# Reading an interface: a helical minibinder against TerB

Target, TerB: MLGKLKQKLEGSMNRFKGKTDFLEAVCAAAALVAAADGEIEDAEIKATIQGISSNPVLAGAFPSRQIEQTLEQMFERTKGRAGRMGLYGEIDDIKDDPEMAETVYLTALDISESDGQIEPEEKAVLEKIAAKLGLNPANYDV

Starting binder, a 72-residue minibinder: SAEDEAIEARAREVIEKIRKLVQMIAENEGDERLERRFMLMVLMHQNLFNRLMAEASPEVRRRAQPEYDAAN

The predicted pose of the binder on its target:
């Protein structure tokens, strides 16, 4: 059962290959969550890059160097309010593709959960991402 | 060690989440949207487990791996 479903899911990710707007949305969401408390160290940036680069959904669709470069650019944009507004714009740009939207949100959620309990600042960012994407966070609280 | 205990506690949380997600997949058989959603969450938790085990001591890996395998 799971093996067939996993293959089906991984096959469906092939349509994301070359979709730079999708990669940008994923990386924008990840960077916003990782920088949610306003302070981010180089070690945290590297850990986030490693986590996203090893993500099986993204690794199958994009070269790891492209993922890393995109995420680094998005982290720079978290440093100012205008930059962060632009990152939410990247997320908003793919909202009409339900599979992309769900994948963007779940990747951000994965990042926030990897360090343990979700902090209040991270939760606020996740709620805003979900709102931009038209998603209900409760549907992912299992 | 305190590091080992934290990693093992986190791994146990991840395994439990996988169990619940697998149950949700079974409960929603035939609903392709929900099957996709929960399978995607399983994959992300599997990836997190692998990252935790890369940092874990051999003793933690030995204890956690069978529980993880049973959940999947």
């Amino acid at each position: 059962m799971l093996g067939k479903l996993k293959q089906k899911l991984e096959g469906s990710m092939n349509r994301f290959k070359g979709k730079t707007d999708f990669l940008e949305a994923v990386c924008a969401a990840a960077a916003l969550v990782a920088a949610a408390d306003g302070e981010i160290e180089d070690a945290e940036i590297k850990a986030t890059i490693q986590g996203i680069s090893s993500n099986p959904v993204l690794a199958g669709a994009f070269p790891s160097r492209q993922i890393e470069q995109t995420l680094e650019q998005m982290f720079e944009r978290t440093k100012g309010r205008a930059g962060r507004m632009g990152l939410y714009g990247e997320i908003d740009d793919i909202k009409d593709d339900p599979e992309m939207a769900e994948t963007v949100y779940l990747t951000a959620l994965d990042i926030s959960e990897s360090d343990g309990q979700i902090e209040p600042e991270e939760k606020a960012v996740l709620e805003k991402i979900a709102a931009k994407l038209g998603l209900n966070p409760a549907n992912y609280d299992v | 060690s305190a590091e080992d205990e934290a990693i093992e506690a986190r791994a146990r949380e991840v395994i439990e989440k996988i169990r619940k997600l697998v149950q949700m997949i079974a409960e929603n058989e035939g609903d392709e949207r929900l099957e996709r959603r929960f399978m995607l969450m399983v994959l992300m938790h599997q990836n997190l487990f692998n990252r935790l085990m890369a940092e874990a001591s051999p003793e933690v890996r030995r204890r956690a791996q069978p529980e993880y395998d049973a959940a999947n």

The site on TerB was mostly helical. On one side lay the target's N-terminal helix, with L2, L5 and L9 among its lysines. On the other lay a stretch from E99 to S114, where L106 sat among acidic residues. Target G51 and S54 bordered the site, as did C-terminal Y140 and V142. The binder's helix 2 made most of the starting contacts, while helix 1 reached the edges.

All structures and changes in binding described here came from computation, not experiment. Each variant was compared with its parent, the best design up to that point, and its mutations were kept only if it came out ahead.

## 1. K17H, R36Y and R37Q

This variant's affinity probably sank far below the parent's. In helix 2, R36 had formed salt bridges with target E99 and E102, and R37 with E102, while K17 in helix 1 lay against target V142. No reliable complex emerged for the variant. Removing positive charge opposite an acidic patch was a plausible cause, though the mutations were not tested separately.

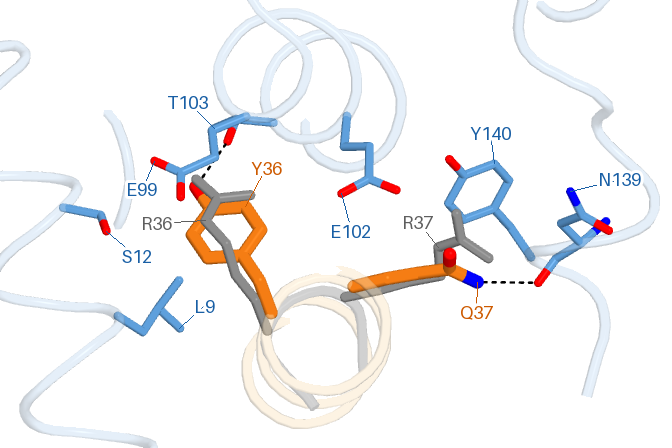
R36Y and R37Q near target E99, E102 and Y140, with old side chains in gray, new ones in orange and target residues in blue. In every panel, a dashed line is a polar contact in that particular model; the discussion ignores those that don't recur across predictions.

## 2. K17Y and E35L

Affinity for TerB was estimated to be much lower than the parent's. K17 had rested on target V142, and E35, in helix 2, on target L5. Greasier side chains might seem to suit such partners, yet the variant could not be placed with confidence, and the old contacts did not explain why.

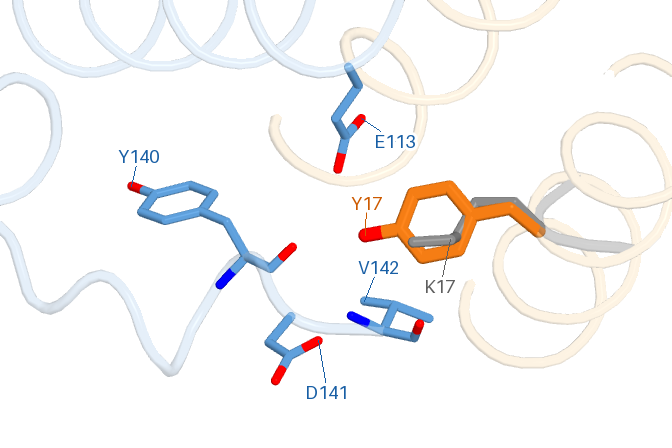
K17Y near target E113, Y140 and V142, with the variant laid onto the parent's pose.

## 3. L43R and R51A

Built from the same parent, this variant was predicted to be by far the weaker binder. In helix 2, L43 had packed against target K6 and L9, and R51 had paired with target D110. The new binding mode was uncertain. Arginine beside a lysine and a leucine may have been a poor match, and alanine could not preserve the salt bridge.

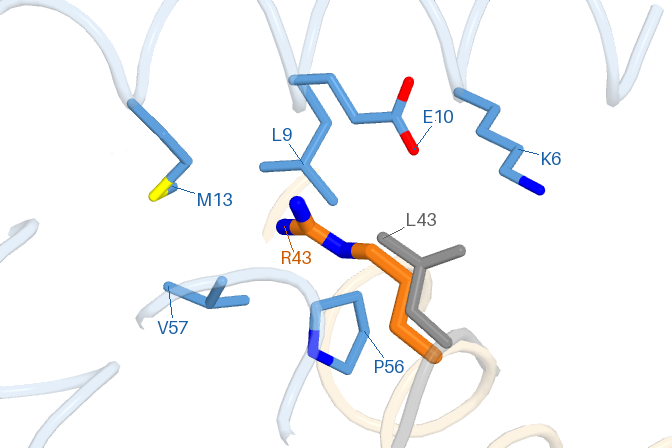
L43R near target K6, L9 and M13, with the variant superimposed on the parent's pose.

## 4. K17D and R51K

The computed verdict on binding was steady. D17 still lay against target V142 despite its reversed charge. K51 lost the arginine's salt bridge to target D110 and only brushed G51 and S114, while binder F38 and L43 lost packing. Neither K17's charge nor that bridge appeared essential here, but with no gain the parent stayed.

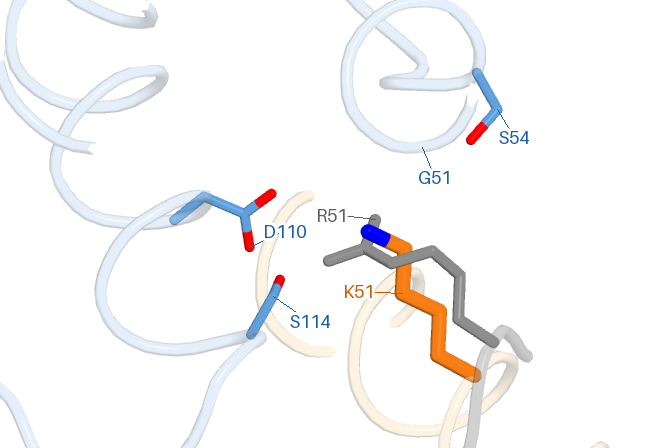
R51K beside target G51, S54, D110 and S114.

## 5. R10H and N72Q

With these mutations, binding was expected to increase relative to the parent. In helix 1, H10 kept the arginine's hydrogen bond to the backbone of target E113 and its contact with G116, and added packing against S114. A compact ring may have fitted this helix end better than a long, flexible chain. At the binder's tail, Q72 grazed target L2 just as N72 had. Both mutations were carried forward.

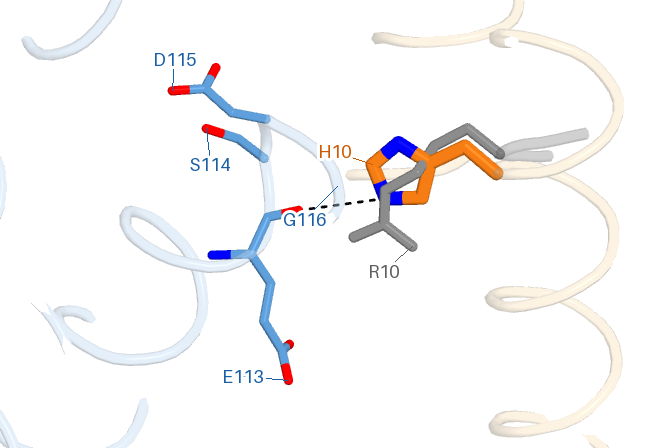
R10H beside target E113, S114, D115 and G116.

## 6. H10R and M41I

Affinity probably fell well below that of the new parent. The restored arginine made only glancing contact with target E113 and G116. I41, in helix 2, still met target L106 and Y140, but binder L40, N47 and L48 each lost an interaction. The reversal was consistent with a preference for histidine at position 10, although the branched isoleucine may also have unsettled helix 2.

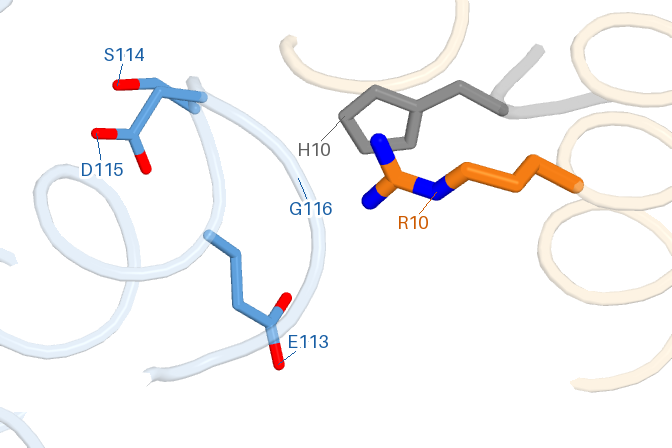
H10R next to target residues E113 to G116.

## 7. M39Y and L48N

The estimated affinity was lower than the parent's. In helix 2, Y39 retained methionine's contacts with target L5, K6 and L9 and also reached L2, whereas N48 gave up leucine's packing on target S114. Some contacts appeared elsewhere, but H10 lost its hydrogen bond, and R36 and L40 lost packing. The larger ring may have shifted the binder, so touching more residues locally need not mean a better fit.

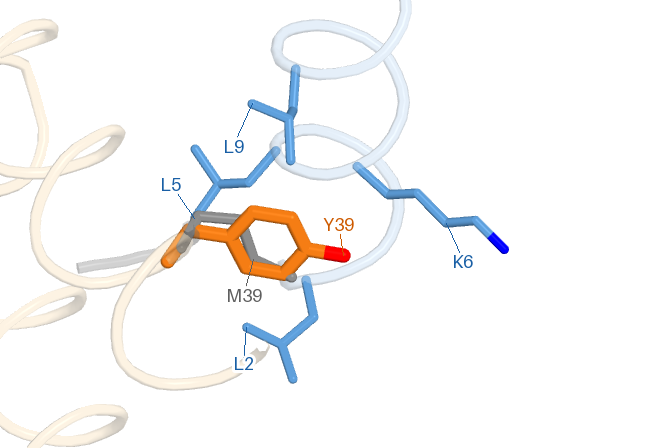
M39Y among target L2, L5, K6 and L9.

## 8. M39Q and L40I

This variant was modelled as a much weaker binder than its parent. Q39 held on to target L5 but lost K6 and L9, and I40 kept target L9 and L106 but lost T103. The H10 hydrogen bond disappeared too. A polar amide and a branch close to the backbone probably filled this leucine-lined surface less well than methionine and leucine had.

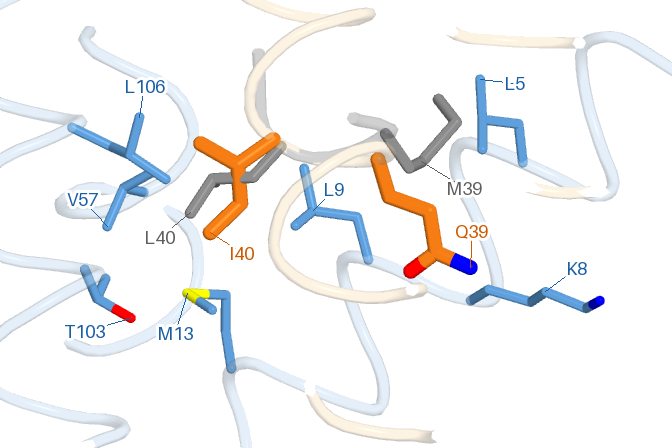
L40I and M39Q facing target L5, L9, T103 and L106.

## 9. I25L, R37Y and H45L

Predicted binding worsened sharply. I25 in helix 1 had packed on target L5, R37 had bridged to target E102, and H45 in helix 2 had skimmed target E113. No trustworthy pose was found. As in variant 1, losing R37's charge was a suspect, though not an isolated one.

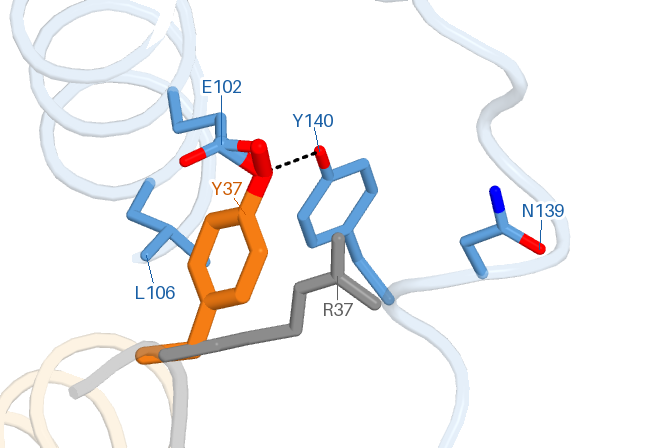
R37Y near target E102, L106, N139 and Y140.

## 10. H10S, M39K and L48N

Binding was expected to decrease greatly relative to the parent. The original residues had engaged both ends of the site: H10 and L48 near target S114, and M39 against target L5, K6 and L9. The variant had no well-defined placement. Serine offered little packing surface, and K39 would have brought positive charge toward a lysine-rich helix.

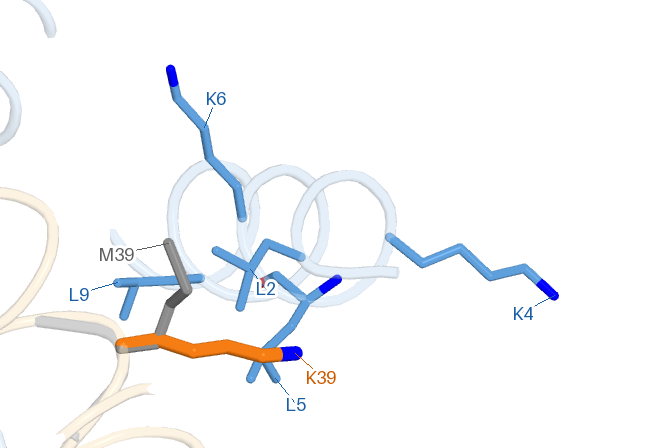
M39K near target L5, K6 and L9, with the variant overlaid on the parent's pose.

## 11. F38L and M41F

Affinity probably dropped far beneath the parent's. In helix 2, F38 had only grazed target V142, whereas M41 had nestled against target L106 and Y140. The complex could not be modelled reliably. A rigid ring may not have fitted where methionine could bend, although F38L could also have disturbed the binder's own packing.

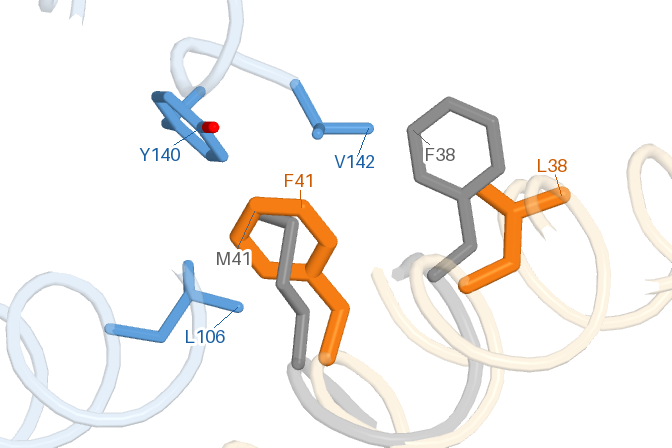
M41F and F38L near target L106, Y140 and V142.

## 12. V42I and N47F

Affinity was estimated to be higher than the parent's. In helix 2, I42 reached target L2, where valine had made no lasting contact. F47 gave up asparagine's hydrogen bond to target S54 but spread across S54, N55 and P56. Aromatic rings pack well against proline, and the added nonpolar contact plausibly outweighed the lost bond. The pair was carried forward.

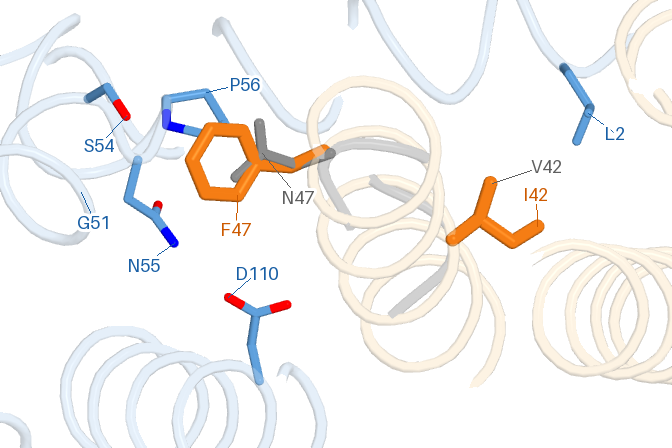
N47F and V42I with target L2, S54, N55 and P56.

## 13. E35K and R36N

Against the updated parent, this was predicted to be a far weaker binder. E35 had leaned on target L5. R36 had bridged target E99 and E102, hydrogen-bonded to S12 and T103, and packed on L9. No convincing pose remained. Short, neutral asparagine was unlikely to replace that network, and K35 may have been repelled by the target's nearby K8.

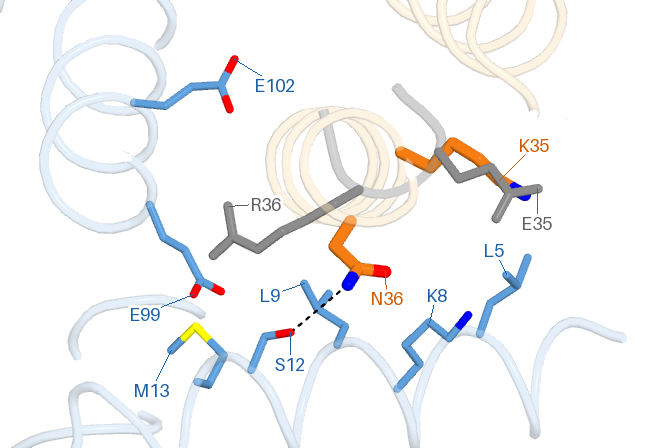
R36N and E35K near target L5, K8, S12, E99 and E102.

## 14. M24V and F47L

The computed verdict was much worse binding. M24, in helix 1, had touched target V142, and F47 had covered target S54 to P56. The variant's position on TerB was left unresolved. Both replacements were hydrophobic but smaller, which suggested that reach and shape mattered at one or both positions.

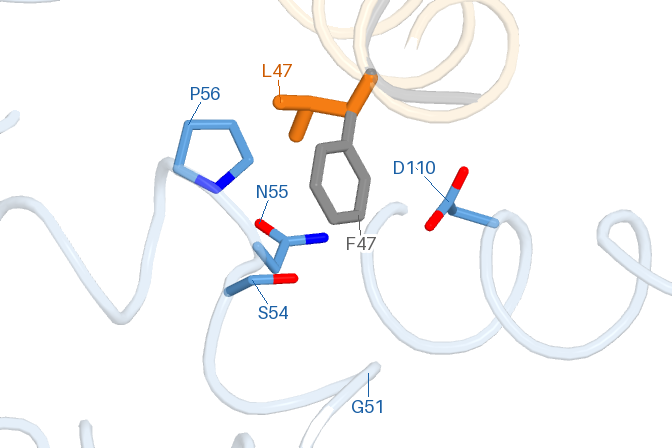
F47L near target S54, N55 and P56, with the variant placed on the parent's pose.

## 15. R33E, H45K and E55K

Binding was expected to rise above the parent's. Of these helix 2 positions, 33 and 55 had no stable target contact before or after. K45 turned histidine's faint contact with target E113 into a salt bridge, while binder K17 lost its own bridge to E113 and L48 lost packing on target S114. The new charge pair was the most visible explanation, but the other mutations may have acted indirectly. All three were carried forward.

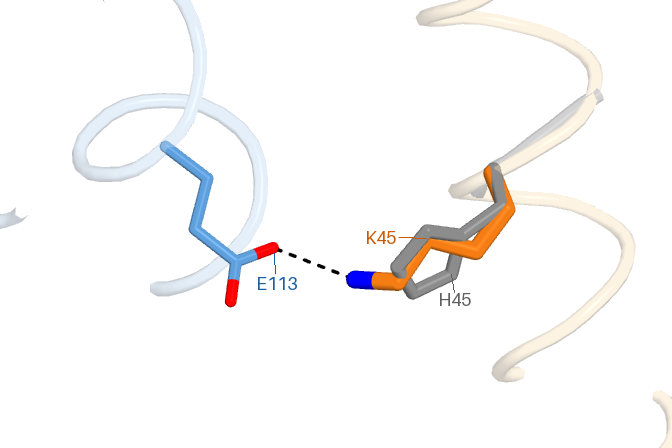
H45K opposite target E113.

## 16. I25S, L43F and F47Y

Affinity probably slipped below that of the new parent. F43 added target M13 and V57 to leucine's contacts, and Y47 made hydrogen bonds to target S54 and the backbone of G51 and N55. However, S25 lost isoleucine's hold on target L5, and binder V22 and E35 lost packing on the same target helix. Loosening that flank may have cost more than the aromatic residues gained.

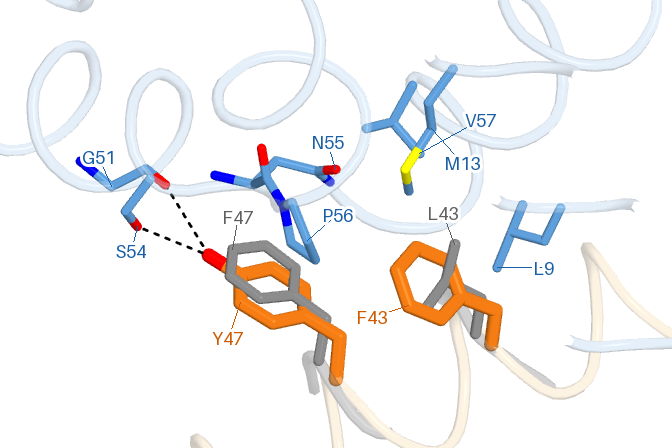
F47Y and L43F near target L9, M13, S54, P56 and V57.

## 17. M44L, F47L and L48Y

The estimated affinity lay far below the parent's. In mid-helix 2, L44 kept target L106 and D110 but lost methionine's reach to V57 and T107. L47 retained only target P56. Y48 gained packing on target S114, apparently too little to offset the reduced coverage at 44 and 47.

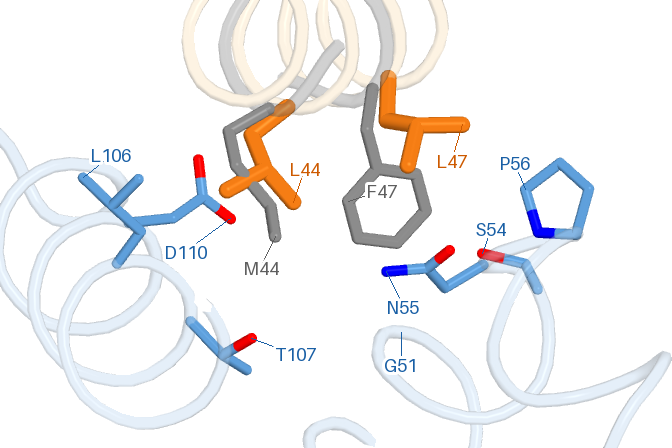
M44L and F47L near target S54, P56, L106, T107 and D110.

## 18. R36K and K45F

This variant was modelled as much the weaker binder. K36 kept only the salt bridge to target E99, losing L9, S12 and E102. F45 could not pair with target E113, and contacts with the target's N-terminal helix thinned. Charge alone did not reproduce R36's network, probably because arginine's broad guanidinium group can serve several partners at once.

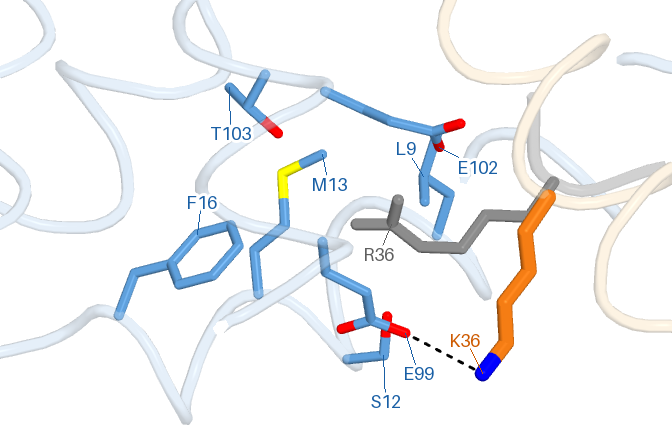
R36K among target L9, S12, E99 and E102.

## 19. I25E, L40I and M41F

Predicted binding deteriorated greatly. I25 had packed on target L5, and L40 and M41 had shared target L106. No dependable pose was obtained. Glutamate was a poor chemical match for a leucine, and L40I and M41F had each appeared in an earlier setback, though never alone.

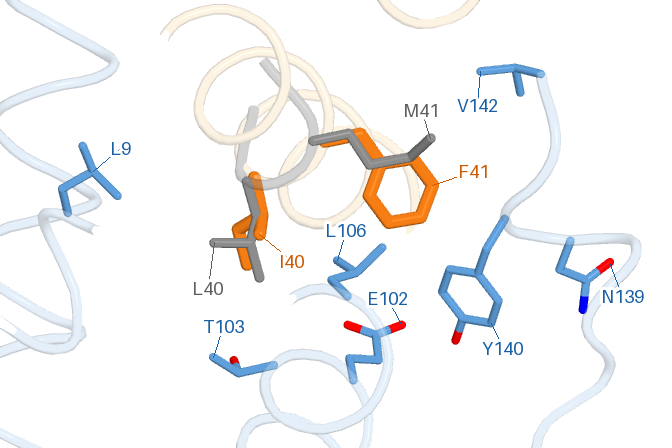
L40I and M41F near target L9, T103, L106 and Y140.

## What TerB wants from a binder

The best design was variant 15, carrying R10H, R33E, V42I, H45K, N47F, E55K and N72Q. It was predicted to bind far better than the start, with a confidently modelled interface.

Final binder: SAEDEAIEAHAREVIEKIRKLVQMIAENEGDEELERRFMLMILMKQFLFNRLMAKASPEVRRRAQPEYDAAQ

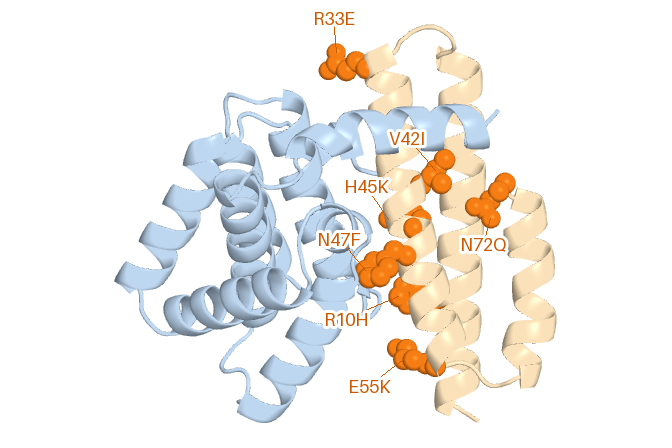
The final complex, with TerB in pale blue, the binder in pale orange and side chains that differ from the start as orange spheres.

Because mutations came in groups, preferences at single positions remained inferences. The predictions favored a hydrophobic middle in helix 2: flexible methionines at 39, 41 and 44 and leucines at 40 and 43, covering target L5, L9, L106 and Y140. Nonpolar I25 supported this from helix 1 by packing on target L5.

Around that middle, they favored positive side chains facing the target's acids: R36 and R37 at E99 and E102, and K45 at E113. At the edges, they favored phenylalanine at 47 against target S54 to P56 and histidine at 10 by the backbone of target E113.

They disfavored variants that replaced either arginine at 36 or 37, put polar or charged groups at 25, 39 or 43, changed the shape of 40, 41 or 44, or shrank the ring at 47 to leucine. New local contacts were not enough when established ones were lost across the site.